# Substitutions in a nanobody directed at a KTSC domain-containing protein

The starting design was a nanobody (VHH) that sat against the β-strands and neighbouring loops of a KTSC domain-containing protein from Phyllobacteriaceae. All structures and binding effects described here came from structure prediction, not from experiments.

Target sequence: MKRVLLAFFLSLLAAKAQAISRYDTKDMSCGQVQSAIEREGAVILRYRSPRDPSALRFDRYVRDRQFCRHNERAETTLVPAADRKACPVRECRPAEPGRRLRLPSRP

Starting nanobody: DVQLVESGGGLVQPGGSLRLSCAASESIASFILMAWYRQGPGEQRELVAVILSDGDIEYADSVKGRFTISRDNAKNMVYLLMSNLRPEDTAVYYCNRGRNSPWGQGTQVTVSS

A model of the two together, with the target as the first chain:
């Protein structure tokens, strides 16, 4: 009885622990955006184009390459924030090795 | 590398419905984000809908209430159910795990009277 109730409560707590944080950059300064990424390692940022409010962006941004897949690199990009249009953050991009294999083959 | 293959596009009349499918070459269960994008003639590719691994969903304003994104992790599929289609929904539709991952060929949706 008590052990069943404890297992039930632990299951409920564990079920809520794993969501990635989501931030709307319209309400954050660039410093706040960058601090959230630094603190958490990876976040989802939501923002809209100033010229087209229906142009939604909802993407994952990372502190560094440790938060990317094995075959990816962390590359700087820009997102809008409340205090500036171009806030530098990083996102994962694939490495494309296929073309490099052709260039070094010389007799 | 994850390969994504879109299907289910076609020619439909205004007010019609289509269901787009996205088949993944590896398990999507670990992907934080899956999304549909579209690109109309002479336009930039735009986000249409996104579904997170925790089930949270977001839509572009132009499709909210008409489109439904879903995912089936057991089948490695992502879907976009499009209802009440309009000519301005005409585009090539792409699925992806984020806009910086490699793109598939997409599937053409044409809505004409």

Residues are numbered sequentially along each chain, not by an antibody scheme. The nanobody's I32, L33, L47, V50 and L52 covered a hydrophobic patch formed by target I20, I44, L56 and F58. Around it, nanobody E26, D56, E58 and D61 paired with target R69, R22, R46 and R48, respectively. In CDR3, R97 and R99 each met both acidic and basic target residues, while N100 hydrogen-bonded to target E91.

Each candidate was built on, and compared with, the best design so far, called the template.

## 1. L52→F + S101→G

This candidate was predicted to bind much more weakly. L52, in CDR2, had rested against target R22, I44 and F58, whereas S101, in CDR3, had no steady partner. The candidate could not be placed reliably, so crowding by the larger ring was only a possible explanation.

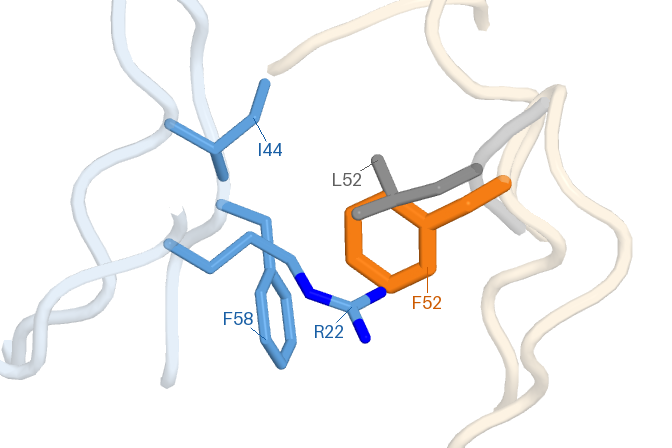
L52→F beside target R22, I44 and F58, with the old side chain gray, the new one orange and target residues blue. These views use one predicted model apiece and draw its polar contacts as dashes; the discussion ignores those that don't recur across predictions.

## 2. S101→G

Predicted affinity was essentially unchanged, and the template stayed. Neither serine nor glycine made a steady contact with the target. This pointed to F52 as the main liability in the previous pair.

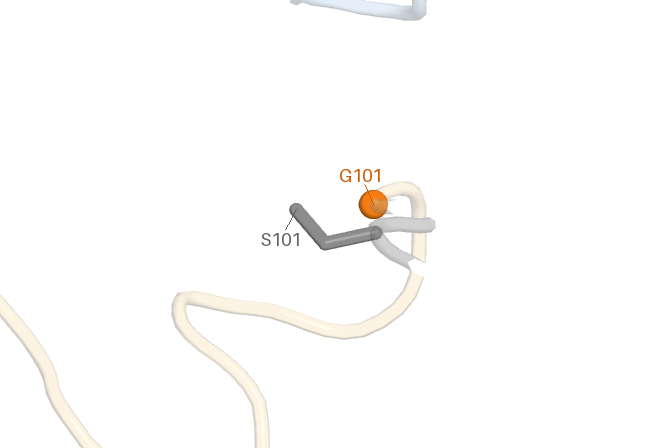
S101→G, with no target residue near enough to be drawn.

## 3. I32→F

Phenylalanine at this CDR1 position decreased predicted affinity. Isoleucine had lain against target I20 and R60, but the candidate had no dependable binding orientation. The site probably lacked room for a rigid aromatic ring.

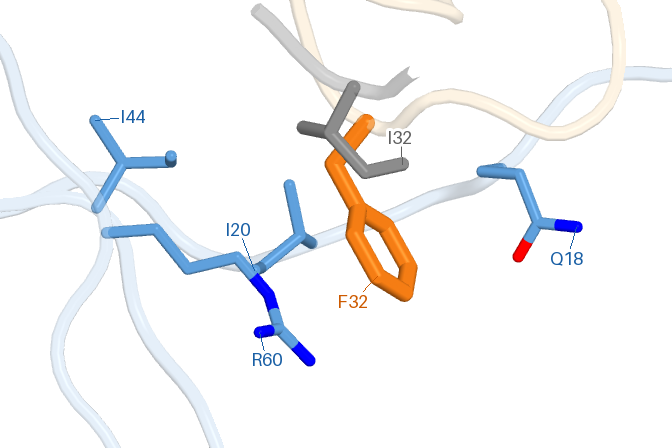
I32→F with target Q18, I20, I44 and R60.

## 4. L52→W + N100→Y

Together, these substitutions sharply decreased predicted affinity. They put large rings in place of the leucine on the hydrophobic patch and the asparagine that met target E91 and R93. No reliable complex emerged, and either ring could have been responsible.

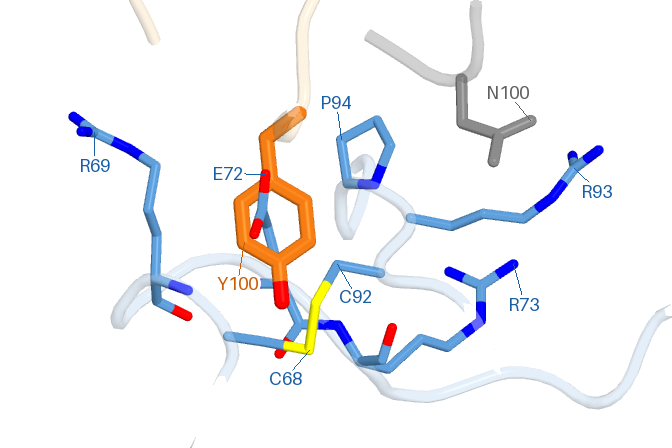
N100→Y, laid onto the earlier design's pose, with target residues including R69, E72, R93 and P94.

## 5. F31→M + L52→F + S101→G

The candidate was predicted to bind far more weakly. F31, in CDR1, had only grazed target R69. Adding its replacement to the first candidate's substitutions still left the complex poorly defined, suggesting that methionine did nothing to accommodate F52.

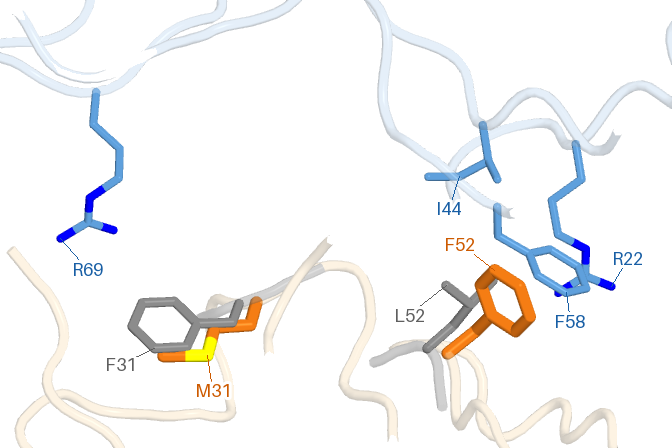
L52→F and F31→M with target R22, I44, F58 and R69.

## 6. I32→A + M34→V + S101→G

Predicted affinity increased, and this candidate became the template. A32 kept contact with target I20 but no longer reached R60, while positions 34 and 101 had no steady partners. Elsewhere, nanobody E58 settled against target R46, and the backbone of nanobody R99 hydrogen-bonded to target D59.

A smaller residue at 32 may have let the surfaces sit closer, although an internal effect of V34 could not be excluded.

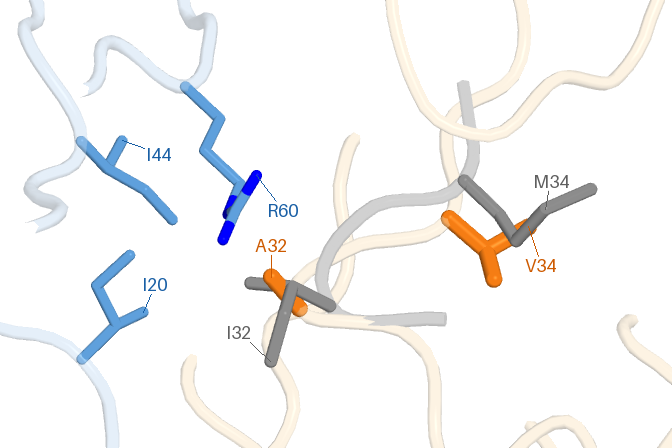
I32→A and M34→V with target I20, I44 and R60.

## 7. S53→H + N100→Y

This pair was predicted to bind more weakly. In CDR2, S53 had skimmed target I20, whereas H53 touched A19 and hydrogen-bonded to the I20 backbone. Y100 kept asparagine's hydrogen bond to target E91 but lost the one to R93. That loss may have mattered, but the two substitutions were not separated. Added contacts did not guarantee a better prediction.

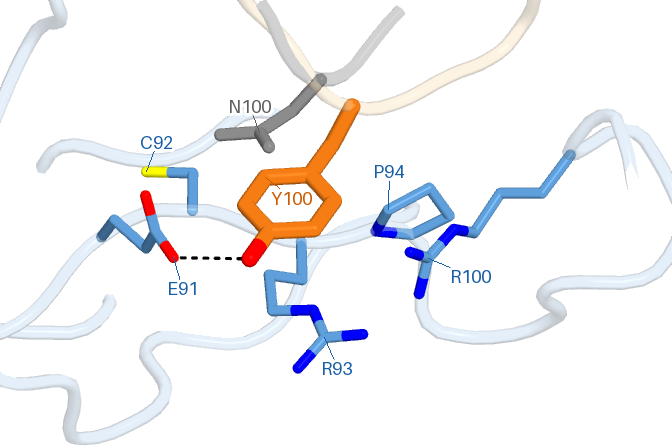
N100→Y with target E91, C92, R93, P94 and R100.

## 8. D56→S

Serine increased predicted affinity and was carried forward. D56, in CDR2, had formed a salt bridge with target R22, which S56 merely brushed. The contacts did not explain the gain. One possibility is that the bridge had not repaid the cost of stripping water from the carboxylate.

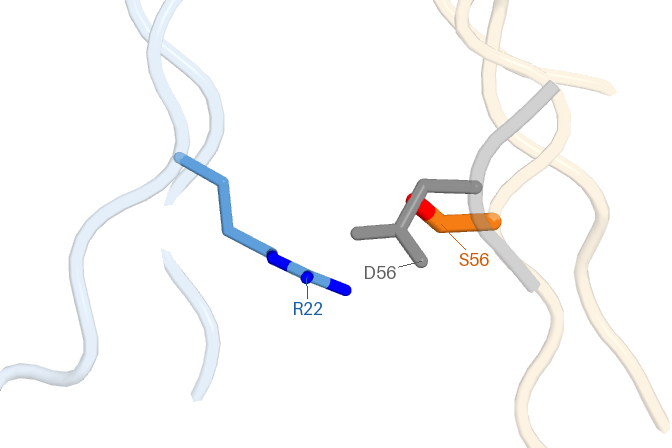
D56→S beside target R22.

## 9. S56→I + E58→M + G101→K

Predicted affinity decreased steeply, and the binding arrangement became uncertain. In CDR2, E58 had formed a salt bridge with target R46 while lying against L56 and F58, and methionine could not supply that charge. I56 also brought a hydrophobic branch near target R22, and K101 added positive charge near an arginine-rich surface. Any of the three might have contributed.

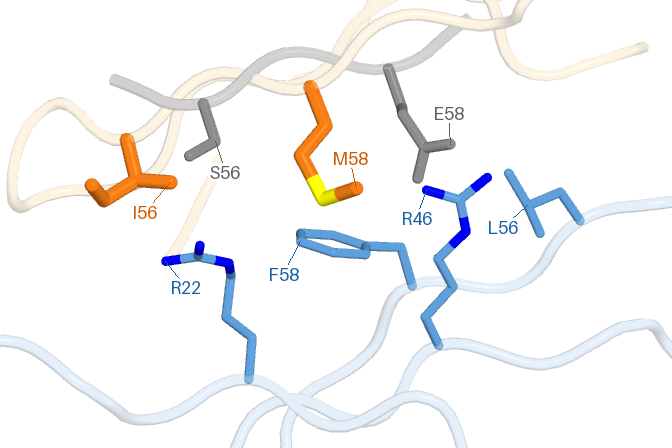
E58→M and S56→I with target R22, R46, L56 and F58.

## 10. E58→D + G101→D

The two aspartates were predicted to make binding much weaker. D58 bridged to both target R22 and R46 but lost contact with L56, while D101 lay near the like-charged target E72. The nanobody shifted, and its E26, A32 and L33 lost their contacts with target R69, I20 and D59, respectively. Shorter reach at 58, repulsion at 101, or both may have displaced it.

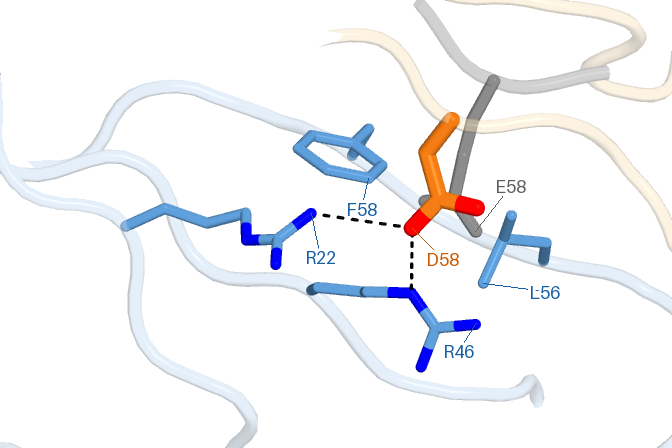
E58→D with target R22, R46, L56 and F58.

## 11. S56→G + Y59→P

Predicted binding was about the same, so neither substitution was kept. Both CDR2 positions remained marginal, with 56 just reaching target R22 and 59 just reaching target L56. Nanobody L52 lost its contact with target I44 at no evident net cost.

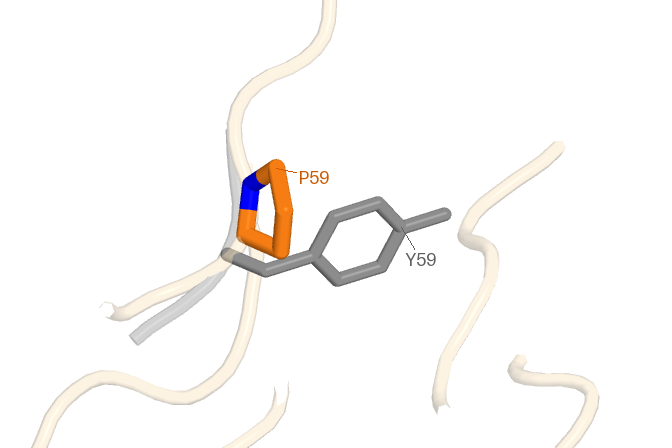
Y59→P, with no target residue within drawing range.

## 12. L52→F

The candidate was predicted to bind more tightly and became the template. F52 met the same target residues as leucine, R22, I44 and F58, with a broader surface suited to both arginine and aromatic neighbours. Nanobody D54 gained a salt bridge and S56 a hydrogen bond to target R22, although nanobody L33 and E58 lost some packing.

The same substitution had accompanied large predicted losses in candidates 1 and 5. The template had since acquired A32, V34 and S56, so the ring's value evidently depended on its surroundings. Room freed at 32, which bordered the same patch, was a plausible reason.

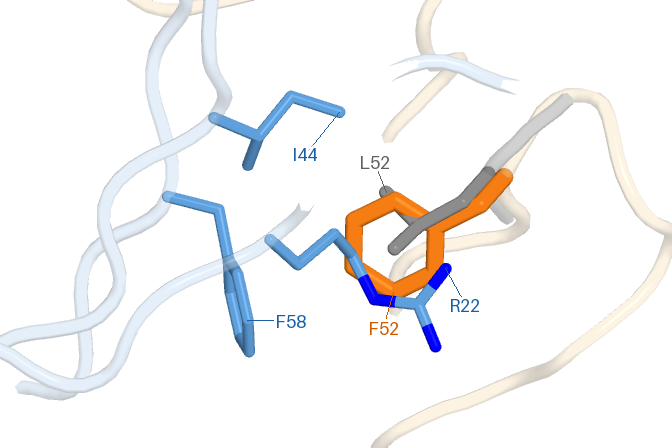
L52→F against target R22, I44 and F58.

## 13. S53→G

Glycine left predicted affinity much as it was and was not adopted. Serine's faint contacts with target A19 and I20 disappeared, suggesting that they had contributed little.

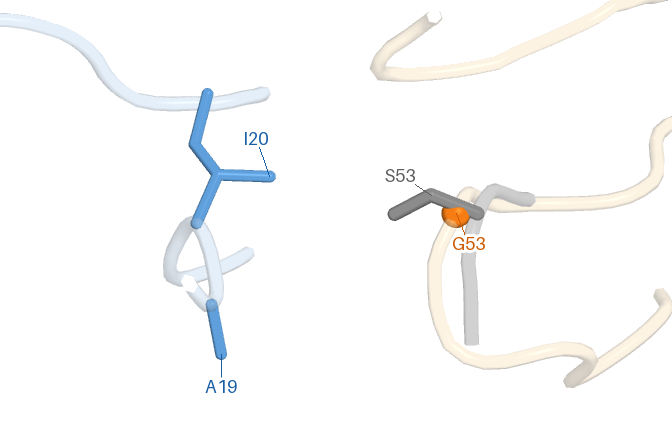
S53→G near target A19 and I20.

## 14. A32→T

A large decrease in predicted affinity followed. Threonine reached target I44 and R60 as well as I20, but nanobody L33 lost its own contact with I44. The branched side chain may have wedged into a tight space, bringing a hydroxyl against hydrophobic neighbours.

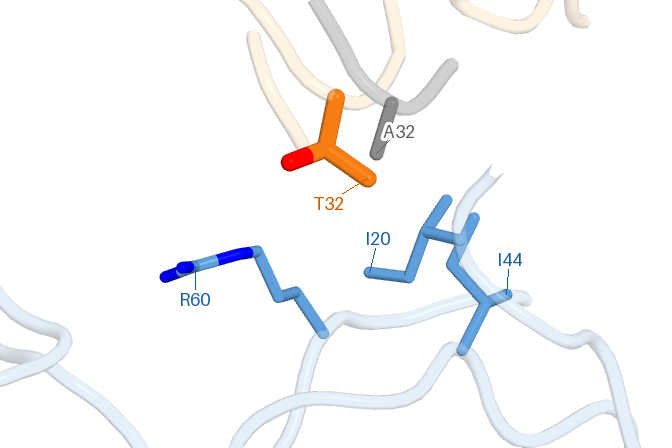
A32→T with target I20, I44 and R60.

## 15. A32→I

With the original isoleucine restored, the nanobody was predicted to bind far more weakly. Alanine had fitted against target I20, but this candidate found no convincing placement. Every candidate combining I32 with F52 had now fared badly, supporting the inference that the interface could not hold both.

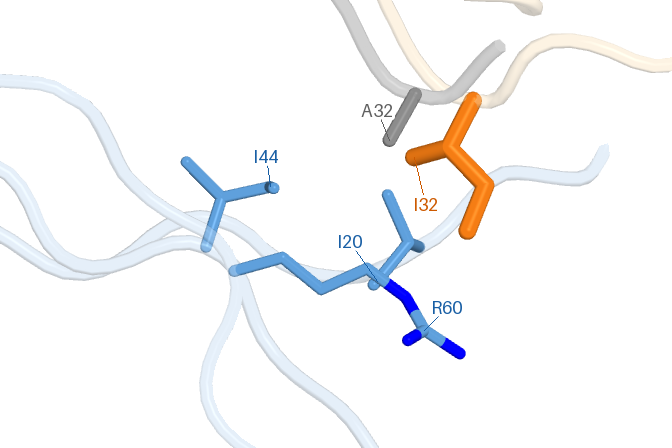
A32→I with target I20, I44 and R60.

## 16. F31→M + R99→Y

Predicted affinity increased, and both substitutions were kept. M31 gave up a faint contact with target R69. R99 had formed a salt bridge with target D59 but also lay against the like-charged R57. Y99 instead rested on R57 and hydrogen-bonded to it, kept the backbone bond to D59, and added a backbone-to-backbone bond with target F58.

Nanobody Y37 also gained a hydrogen bond to the F58 backbone, and N100 gained bonds to target D59. Relief of repulsion probably helped, although Y99 was never tested without M31.

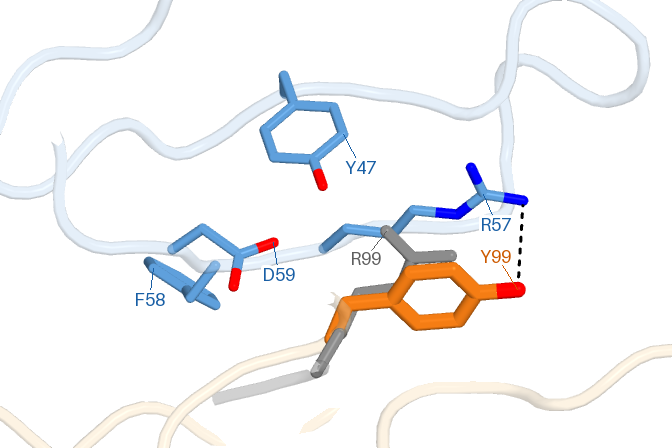
R99→Y with target Y47, R57, F58 and D59.

## 17. V50→T

This CDR2 substitution greatly decreased predicted affinity and left the complex ill defined. Valine had pressed against target F58. Threonine has nearly the same shape, so the likely cost was burying a hydroxyl against the aromatic ring.

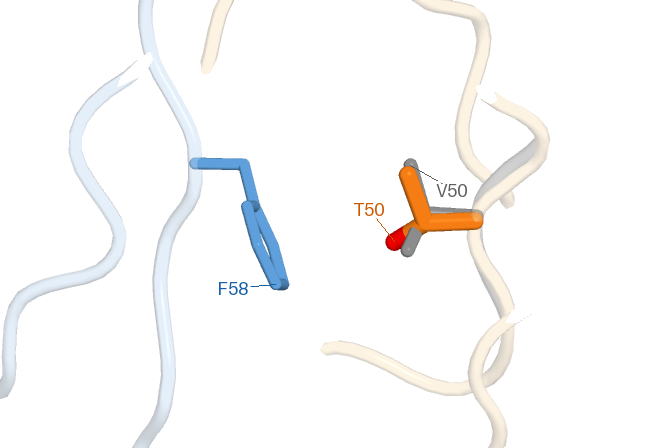
V50→T, laid onto the earlier design's pose, beside target F58.

## The resulting design

Candidate 16 was the best overall, carrying F31→M + I32→A + M34→V + L52→F + D56→S + R99→Y + S101→G. It was predicted to bind much more tightly than the starting design, with a confidently modelled interface.

Final nanobody: DVQLVESGGGLVQPGGSLRLSCAASESIASMALVAWYRQGPGEQRELVAVIFSDGSIEYADSVKGRFTISRDNAKNMVYLLMSNLRPEDTAVYYCNRGYNGPWGQGTQVTVSS

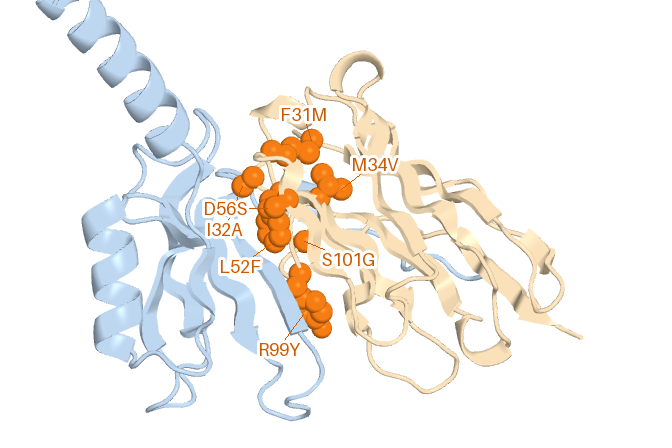
The final complex, with the target pale blue, the nanobody pale orange and the side chains that differ from the start as orange spheres.

## What the target wants from a binder

The predictions favored hydrophobic cover for target I44 and F58, supplied by nanobody L33, L47, V50 and F52. Phenylalanine at 52 was favored only in designs with a small alanine at 32, facing target I20 and I44.

Around this core, the favored design placed nanobody E58 against target R46, E26 against R69, and D54 with a neutral S56 against R22. Along target residues 57 to 59, it used nanobody Y37, Y99 and N100 to form hydrogen bonds, with tyrosine replacing the positive charge beside R57. Nanobody positions 53 and 101 tolerated glycine.

The clearest things to avoid were anything larger than alanine at 32 alongside F52, and a hydroxyl at 50. On the weaker evidence of combined substitutions, the predictions also disfavored tryptophan at 52, replacing E58 or N100, and adding charge at 101.